Minibinder design against a colanic acid biosynthesis acetyltransferase

The target is a colanic acid biosynthesis acetyltransferase from a Verrucomicrobiota bacterium, possibly a single domain of it. The site combines loops with a neighbouring patch of aromatic and aliphatic side chains. All structures and binding effects here are computed, not measured.

Target sequence: MANALCACSGNSAVFEAKIEGTPFVHSRARIAIPWNLTLRDRACVGDRSNAYSLGEIEVGERATVAQEVYLSTASHDFSQASMPLTVAKISVGADAFIGARAFVLPGVTIGERSVIGACSVVTEDVPSDVFAAGNPCRVLRPR

Starting binder, 66 residues: DKELQLALAQLFHQLGGNLSMTVTRSQLKKIKEMMAQGKSADEIVEELGIPLKEDEQHYVRLVEDN

Co-folded model of the target and the binder:
Amino acid sequence: MANALCACSGNSAVFEAKIEGTPFVHSRARIAIPWNLTLRDRACVGDRSNAYSLGEIEVGERATVAQEVYLSTASHDFSQASMPLTVAKISVGADAFIGARAFVLPGVTIGERSVIGACSVVTEDVPSDVFAAGNPCRVLRPR
Amino acid sequence: DKELQLALAQLFHQLGGNLSMTVTRSQLKKIKEMMAQGKSADEIVEELGIPLKEDEQHYVRLVEDN
Repeated sequence: MANALCACSGNSAVFEAKIEGTPFVHSRARIAIPWNLTLRDRACVGDRSNAYSLGEIEVGERATVAQEVYLSTASHDFSQASMPLTVAKISVGADAFIGARAFVLPGVTIGERSVIGACSVVTEDVPSDVFAAGNPCRVLRPR
Repeated sequence: DKELQLALAQLFHQLGGNLSMTVTRSQLKKIKEMMAQGKSADEIVEELGIPLKEDEQHYVRLVEDN
């Protein structure tokens, strides 16, 4: 067993991910391509969330990905008729909290200690130390 | 092998991203080649004999050939 540190007996994909320390991954969390996912110490990946790691995803120390969050590293290049698949890394900063049912687009960096409101659609980078929410997600105030 | 990883990602995505699949390292090279030839995801899975599993995990497993 990769270790008791994951405590995720029903989540076979987590054993193929890059684990640092003791993250928590809910048994119903999904990880598309596990070796593209990096989980730092005490990161939390919640119930029914989807780490759609066709590209790289990094979840920082003590960051929380709440239930039903979707981290989508994949999109298509709509400027081409064939709309080919594209991927871009998602980074979740240390101590950040991504609220339930938020949807994060490819290439987004969520800064350390920032809070993303529930049901937000995060289309662009979010700086550190803010509350941000909405569709599209916007900075509301400092934290 | 960023190109091979992207080809695998594309295959998983084209199949819906909602089933588990197991591929070998030799199959990765063939997946990329067959995609360049215009083969569909279904054709690639059928021709290479890639096992698919409808389960709750929805992930890719990479294994050695032997």

The binder's first helix lies against target Trp35, Tyr52, Leu54, Leu85 and Val87. A binder loop and the following strand run past target Ser12 and Arg30 to Trp35. Substitutions are always in the binder, and each variant is made from and compared with the working design, the best so far.

1. Phe12Leu and Gln57Ser. Helix residue Phe12 packs against target Ala32, Tyr52 and Leu54; loop residue Gln57 hydrogen-bonds to the backbone of target Gly10 and Ser12. Predicted binding is far weaker. No reliable pose emerges, perhaps because both smaller side chains fall short of their partners.

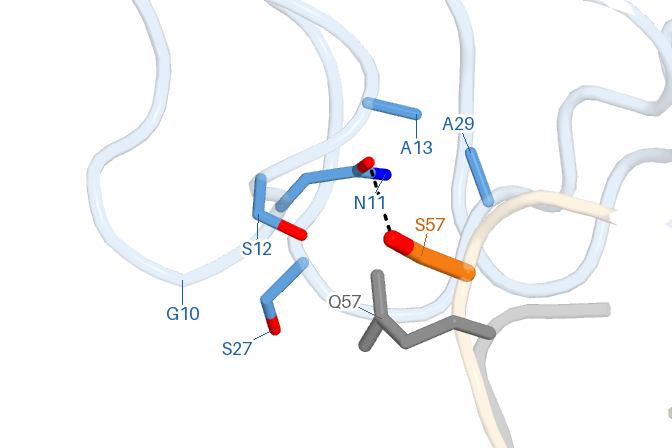
Gln57Ser is shown near target Gly10 and Ser12, with the old side chain gray, the new one orange and target residues blue. Each close-up shows one of several predicted models, with close polar atoms joined by dashes; only those that persist from model to model count as bonds in the text.

2. Gln5Phe and Tyr59Arg. Helix residue Gln5 hydrogen-bonds to target Trp35, and loop residue Tyr59 rests on target Ser12, Ala13 and Pro34. The variant is predicted to bind better and becomes the working design. Phe5 packs against Trp35, while Arg59 hydrogen-bonds to Ser12 and retains the other packing. Either the aromatic pairing or the new bond could be responsible.

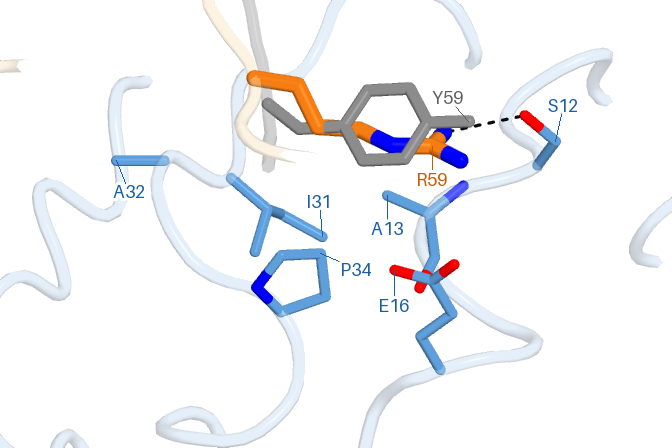
Tyr59Arg is shown with target Ser12, Ala13 and Pro34.

3. Arg59Ser, Val60Leu and Leu62Met. Arg59 bonds to target Ser12. In the strand, Val60 pairs its backbone with target Ala32 and touches target Ile33 and Trp35, and Leu62 also meets Trp35. This variant comes out far behind in the prediction. It has no dependable pose; reshaping both strand residues may spoil their fit.

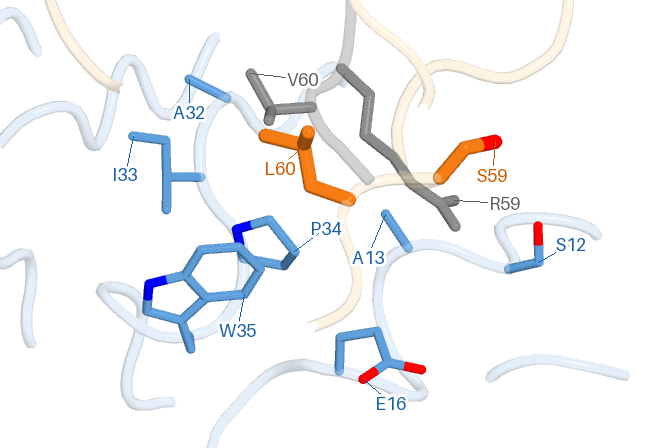
Val60Leu and Arg59Ser are shown with target Ser12, Ala32, Ile33 and Trp35.

4. Phe12Ala, Gly17Leu and Leu62Ile. Phe12 sits against target Ala32, Tyr52 and Leu54, loop residue Gly17 grazes Tyr52, and Leu62 contacts target Trp35. By the model, binding is much less likely. The binder cannot be placed with confidence, and the gap left by the Phe12 ring is one plausible cause.

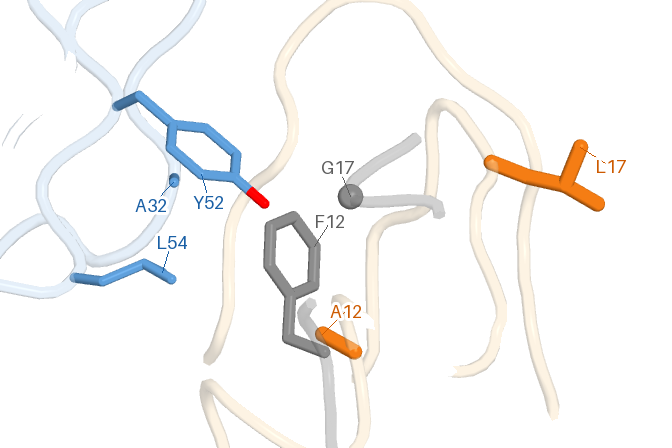
Phe12Ala and Gly17Leu, laid onto the earlier pose, are shown with target Ala32, Tyr52 and Leu54.

5. Gln10Lys and Glu56Val. Helix residue Gln10 packs against target Leu85; loop residue Glu56 makes a salt bridge and a backbone hydrogen bond with target Arg30. The pair is predicted to be deleterious. The packing and backbone bond survive, leaving the lost salt bridge as a possible cost in this pose.

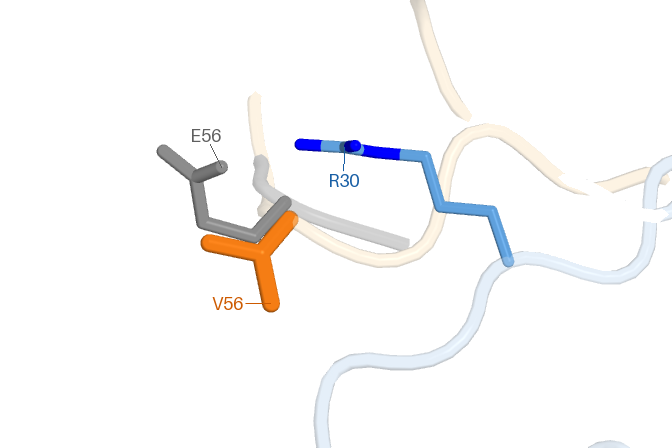
Glu56Val is shown with target Arg30.

6. Glu56Gly, Arg59Tyr and Val60Ala. The original residues engage target Arg30, Ser12 and the Ala32 to Trp35 stretch, respectively. The variant is predicted to bind far worse. The salt bridge goes, Tyr59 only brushes the target, and Ala60 keeps its backbone pairing but loses Ile33 and Trp35. A new contact between binder Arg61 and target Glu16 apparently cannot compensate.

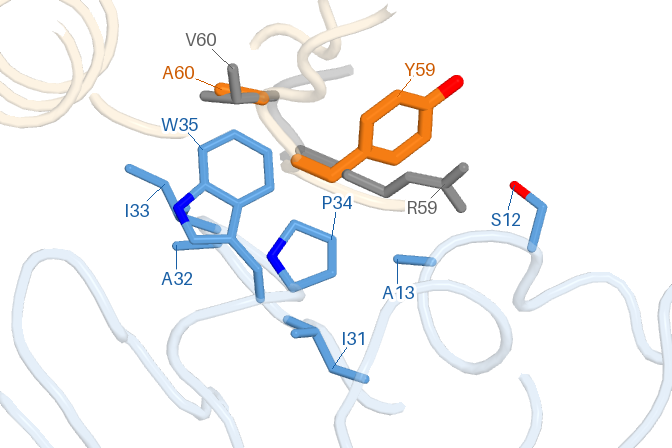
Val60Ala and Arg59Tyr are shown with target Ala13, Ala32, Ile33 and Trp35.

7. Phe5Leu and Glu56Arg. Phe5 lies against target Trp35, and Glu56 pairs with target Arg30. Predicted binding is weaker. Leu5 hardly reaches Trp35, and Arg56 gives up the salt bridge and brings positive charge near target Arg28. These changes probably outweigh a new salt bridge from binder Arg59 to target Glu16.

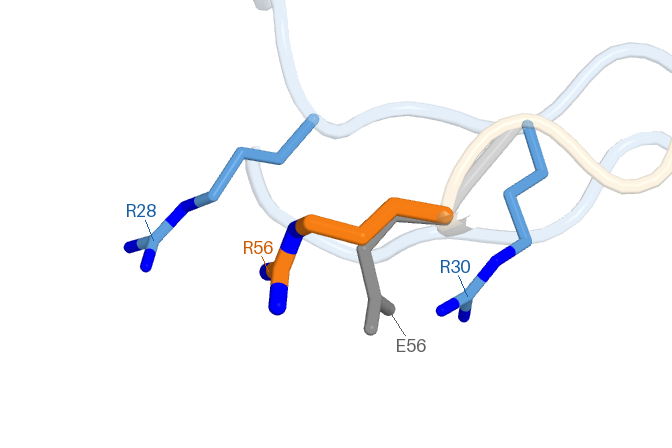
Glu56Arg is shown with target Arg28 and Arg30.

8. Leu6Pro and Ala9Val. In the helix, Leu6 touches target Val87 and Ala9 touches target Leu54. The prediction puts this variant behind. Val9 adds packing against target Ile33, but Pro6 has no lasting contact and, lacking a backbone NH, may also disturb the helix.

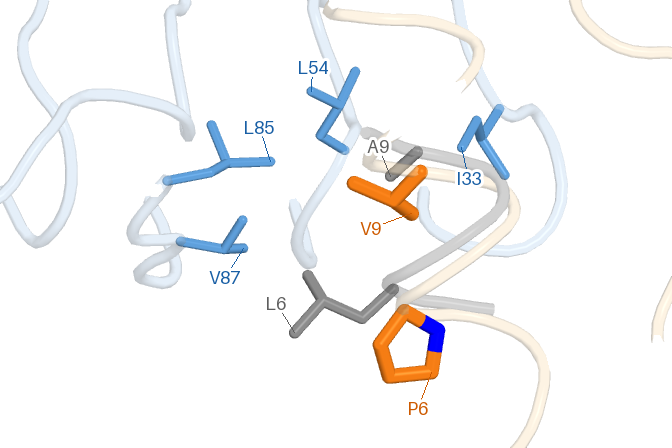
Ala9Val and Leu6Pro are shown with target Ile33, Leu54 and Val87.

9. Leu6Lys, His13Tyr and Arg59Val. Leu6 meets target Val87 and Arg59 bonds to target Ser12. Helix residue His13 hydrogen-bonds to target Tyr52 and His76 and packs among Tyr52, Leu54 and Leu85. Together the substitutions are predicted to be strongly deleterious. Tyr13 keeps His76 but loses Tyr52, Lys6 leaves Val87, and Val59 retains only target Pro34. These losses seem to outweigh new bonds from binder Arg61 to target Ser12 and Glu16.

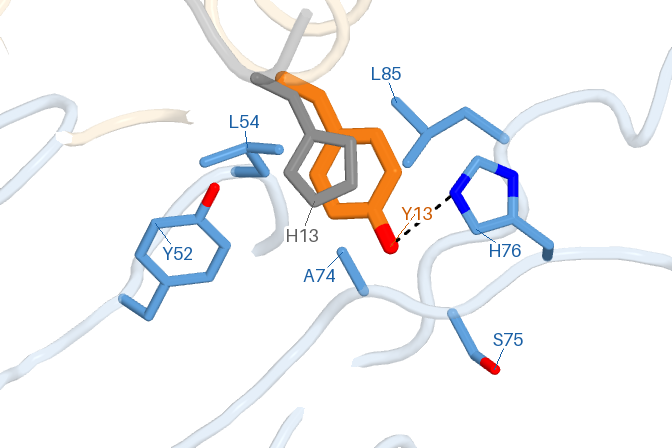
His13Tyr is shown with target Tyr52, Leu54, His76 and Leu85.

10. His13Glu, Glu56Asp and Val60Trp. His13 bridges target Tyr52 and His76, Glu56 pairs with target Arg30, and Val60 lies against target Ile33 and Trp35. The model makes binding far less likely. No convincing pose remains; Glu13 may put charge among hydrophobic side chains, and Trp60 may be too bulky.

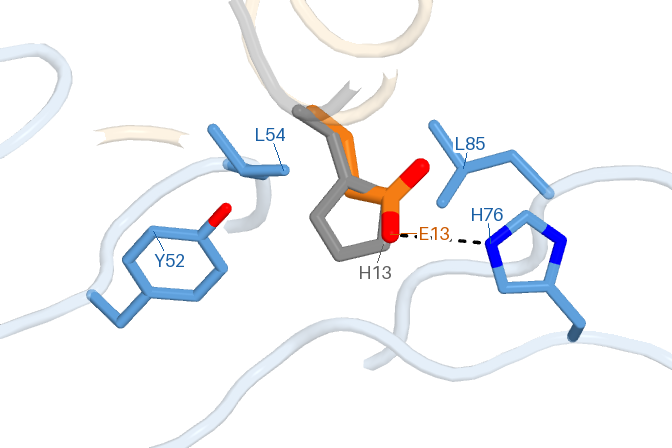
His13Glu is shown with target Tyr52, Leu54, His76 and Leu85.

11. Glu56Lys and Arg59Gly. Glu56 forms the salt bridge with target Arg30, while Arg59 contacts target Ser12, Ala13 and Pro34. The variant is predicted to bind worse. Those side-chain contacts disappear, which probably costs more than is gained from binder Gln57 bonding to the target Ser27 backbone and binder Arg61 pairing with target Glu16.

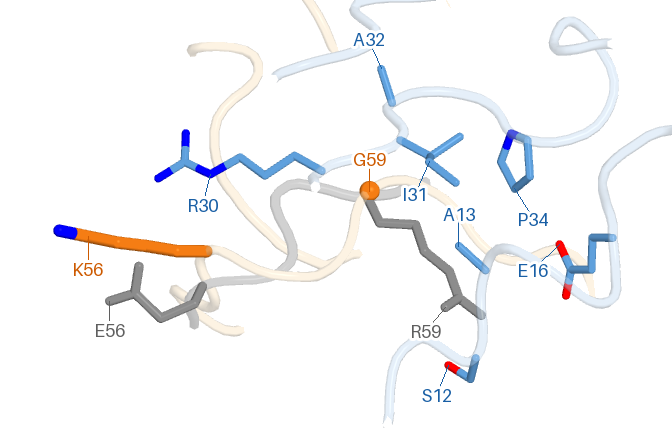
Arg59Gly and Glu56Lys are shown with target Ser12, Arg30 and Pro34.

12. Leu6Val and His58Phe. Leu6 packs against target Val87; loop residue His58 both packs against and hydrogen-bonds to target Arg30. This pair comes out behind in the prediction. Phe58 keeps the packing but cannot make the bond, and Val6 seems too short to reach Val87.

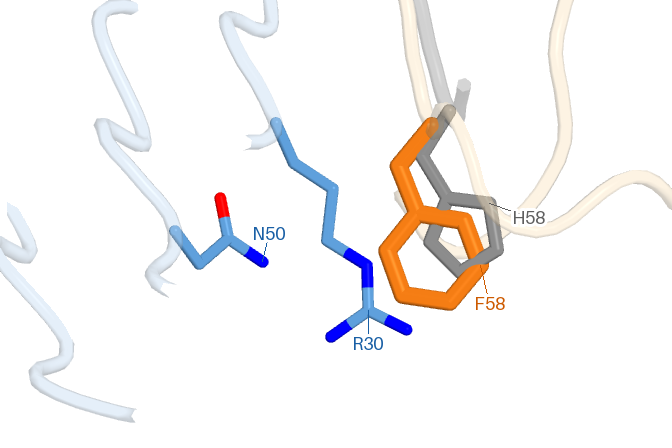
His58Phe is shown with target Arg30 and Asn50.

13. Phe12Asp, Arg59Leu and Val60Leu. Phe12 covers target Ala32, Tyr52 and Leu54, Arg59 bonds to target Ser12, and Val60 pairs with Ala32. Predicted binding is much weaker. The model settles on no pose, and a carboxylate against that largely nonpolar patch is a likely contributor.

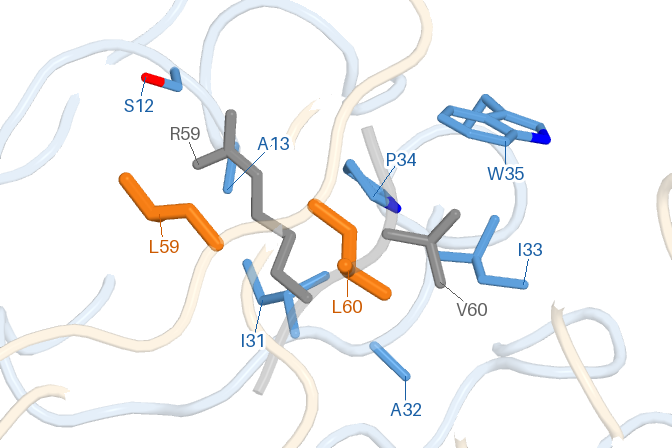
Val60Leu and Arg59Leu are shown with target Ser12, Ala32, Ile33 and Trp35.

14. Glu56Gly, His58Ile and Arg59Tyr. Glu56 and His58 both engage target Arg30, and Arg59 bonds to target Ser12. The variant comes out ahead in the prediction and becomes the working design. The pose shifts: Gly56 scarcely touches Arg30, Ile58 packs against target Pro34, and Tyr59 hydrogen-bonds to Arg30, packs against it and target Ala32, and pairs its backbone with target Ile31. Binder Gln57 now bonds to the backbone of target His26, Ser27 and Ala29.

The rearranged loop appears to more than repay the lost salt bridge. Variant 6 also has Gly56 and Tyr59, so their value seems to depend on Ile58, on keeping Val60, or on both.

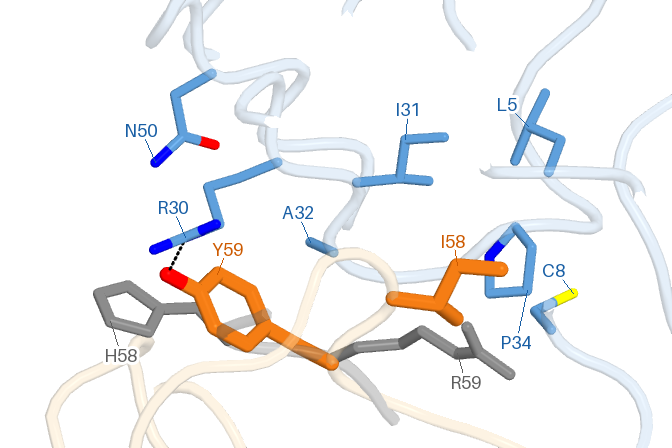
Arg59Tyr and His58Ile are shown with target Arg30, Ile31, Ala32 and Pro34.

15. Asp55Gln and Arg61Gln. Loop residue Asp55 lightly touches target Arg30, and strand residue Arg61 grazes target Trp35. The variant is much less likely to bind, by the model. It has no reliable pose, a result that such marginal contacts do not explain.

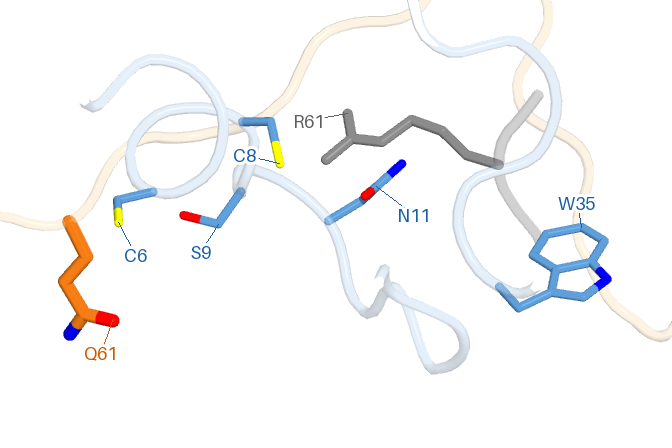
Arg61Gln, laid onto the earlier pose, is shown with target Asn11 and Trp35.

16. Phe5Trp and Leu6Ile. Phe5 now packs against both target Phe15 and Trp35, and Leu6 against target Val87. The substitutions are predicted to be deleterious. Trp5 keeps only Trp35, and Ile6 has no stable contact, suggesting that shape matters here as well as hydrophobicity.

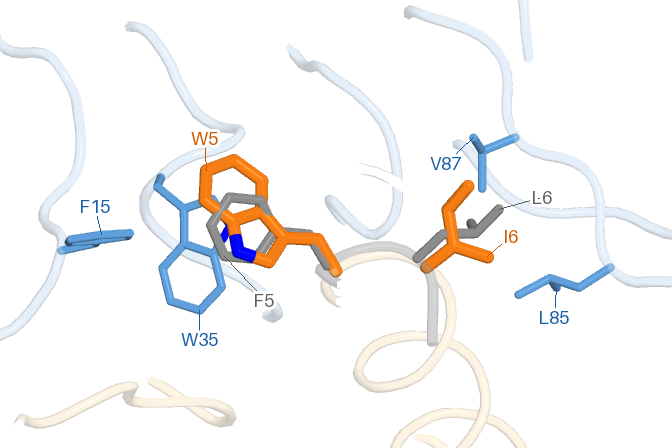
Phe5Trp and Leu6Ile are shown with target Phe15, Trp35 and Val87.

17. Ala9Ile, Tyr59Ile and Leu62Asp. Ala9 touches target Leu54, and Tyr59 engages target Arg30, Ile31 and Ala32. Leu62 pairs its backbone with target Val14 and packs against target Phe15 and Trp35. This variant is predicted to bind far worse. No credible pose is found; Ile59 lacks the tyrosine hydroxyl, and Asp62 would put charge against aromatic rings.

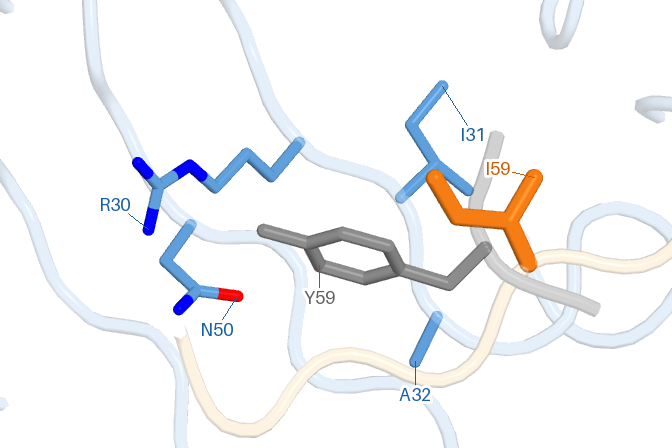
Tyr59Ile is shown with target Arg30, Ile31 and Ala32.

18. Gln10Tyr, Gly56Asp and Ile58Val. Gln10 rests on target Leu85, Gly56 skims target Arg30, and Ile58 lies on target Pro34. Predicted binding is weaker. Both packing contacts persist and Asp56 makes a backbone hydrogen bond to Arg30, but no salt bridge. Binder Gln57 loses its bond to target Ala29, hinting at a less well seated loop.

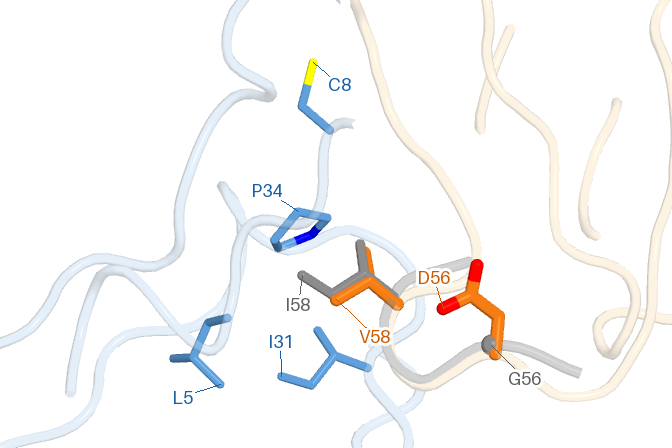
Ile58Val and Gly56Asp are shown with target Ile31 and Pro34.

19. Phe5Asn and His13Asp. Phe5 contacts target Phe15 and Trp35; His13 contacts target Tyr52, Leu54, His76 and Leu85. The prediction leaves this variant far behind. Asn5 trades its packing for a hydrogen bond to Trp35, Asp13 keeps only His76 and Leu85, and binder Phe12 and Val60 stop packing against target Ala32. The lost packing probably outweighs new contacts from binder Leu8 to target Ile33 and binder Tyr59 to target Asn50 and Tyr52.

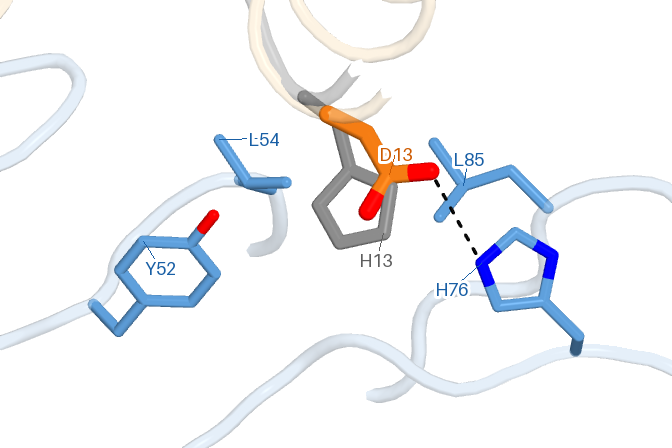
His13Asp is shown with target Tyr52, Leu54, His76 and Leu85.

Variant 14 is the best design overall, predicted to bind far better than the start and modelled with a confident interface. It differs by Gln5Phe, Glu56Gly and His58Ile, with position 59 back at tyrosine in a new setting.

Final binder: DKELFLALAQLFHQLGGNLSMTVTRSQLKKIKEMMAQGKSADEIVEELGIPLKEDGQIYVRLVEDN

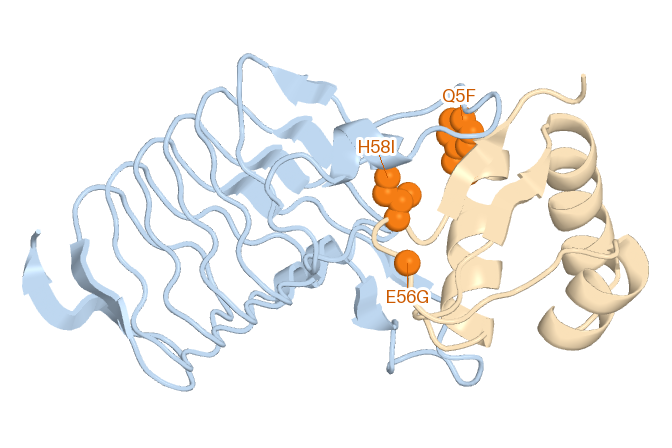
The final complex is shown with the target pale blue, the binder pale orange and side chains that differ from the start as orange spheres.

The predictions favor a closely fitted, mostly hydrophobic helix face, though no substitution was tested alone. Binder Phe5 suits target Phe15 and Trp35, Leu6 reaches target Val87, and a small Ala9 sits by target Leu54. Binder Phe12 supplies a ring against target Ala32, Tyr52 and Leu54, while His13 combines packing with hydrogen bonds to target Tyr52 and His76.

In the binder loop, they favor Gly56 and a hydrophobic Ile58 on target Pro34, with Gln57 bonding to target backbone and Tyr59 to target Arg30. The strand pairs with target backbone through binder Val60 and Leu62, whose nonpolar side chains cover target Ile33, Phe15 and Trp35.

The predictions argue against acidic residues at binder positions 12, 13 and 62, positive charge at 56, shrinking Phe12, resizing Val60, and even conservative replacements of Leu6. Binder Asp55 and Arg61 are also best kept, despite their faint contacts.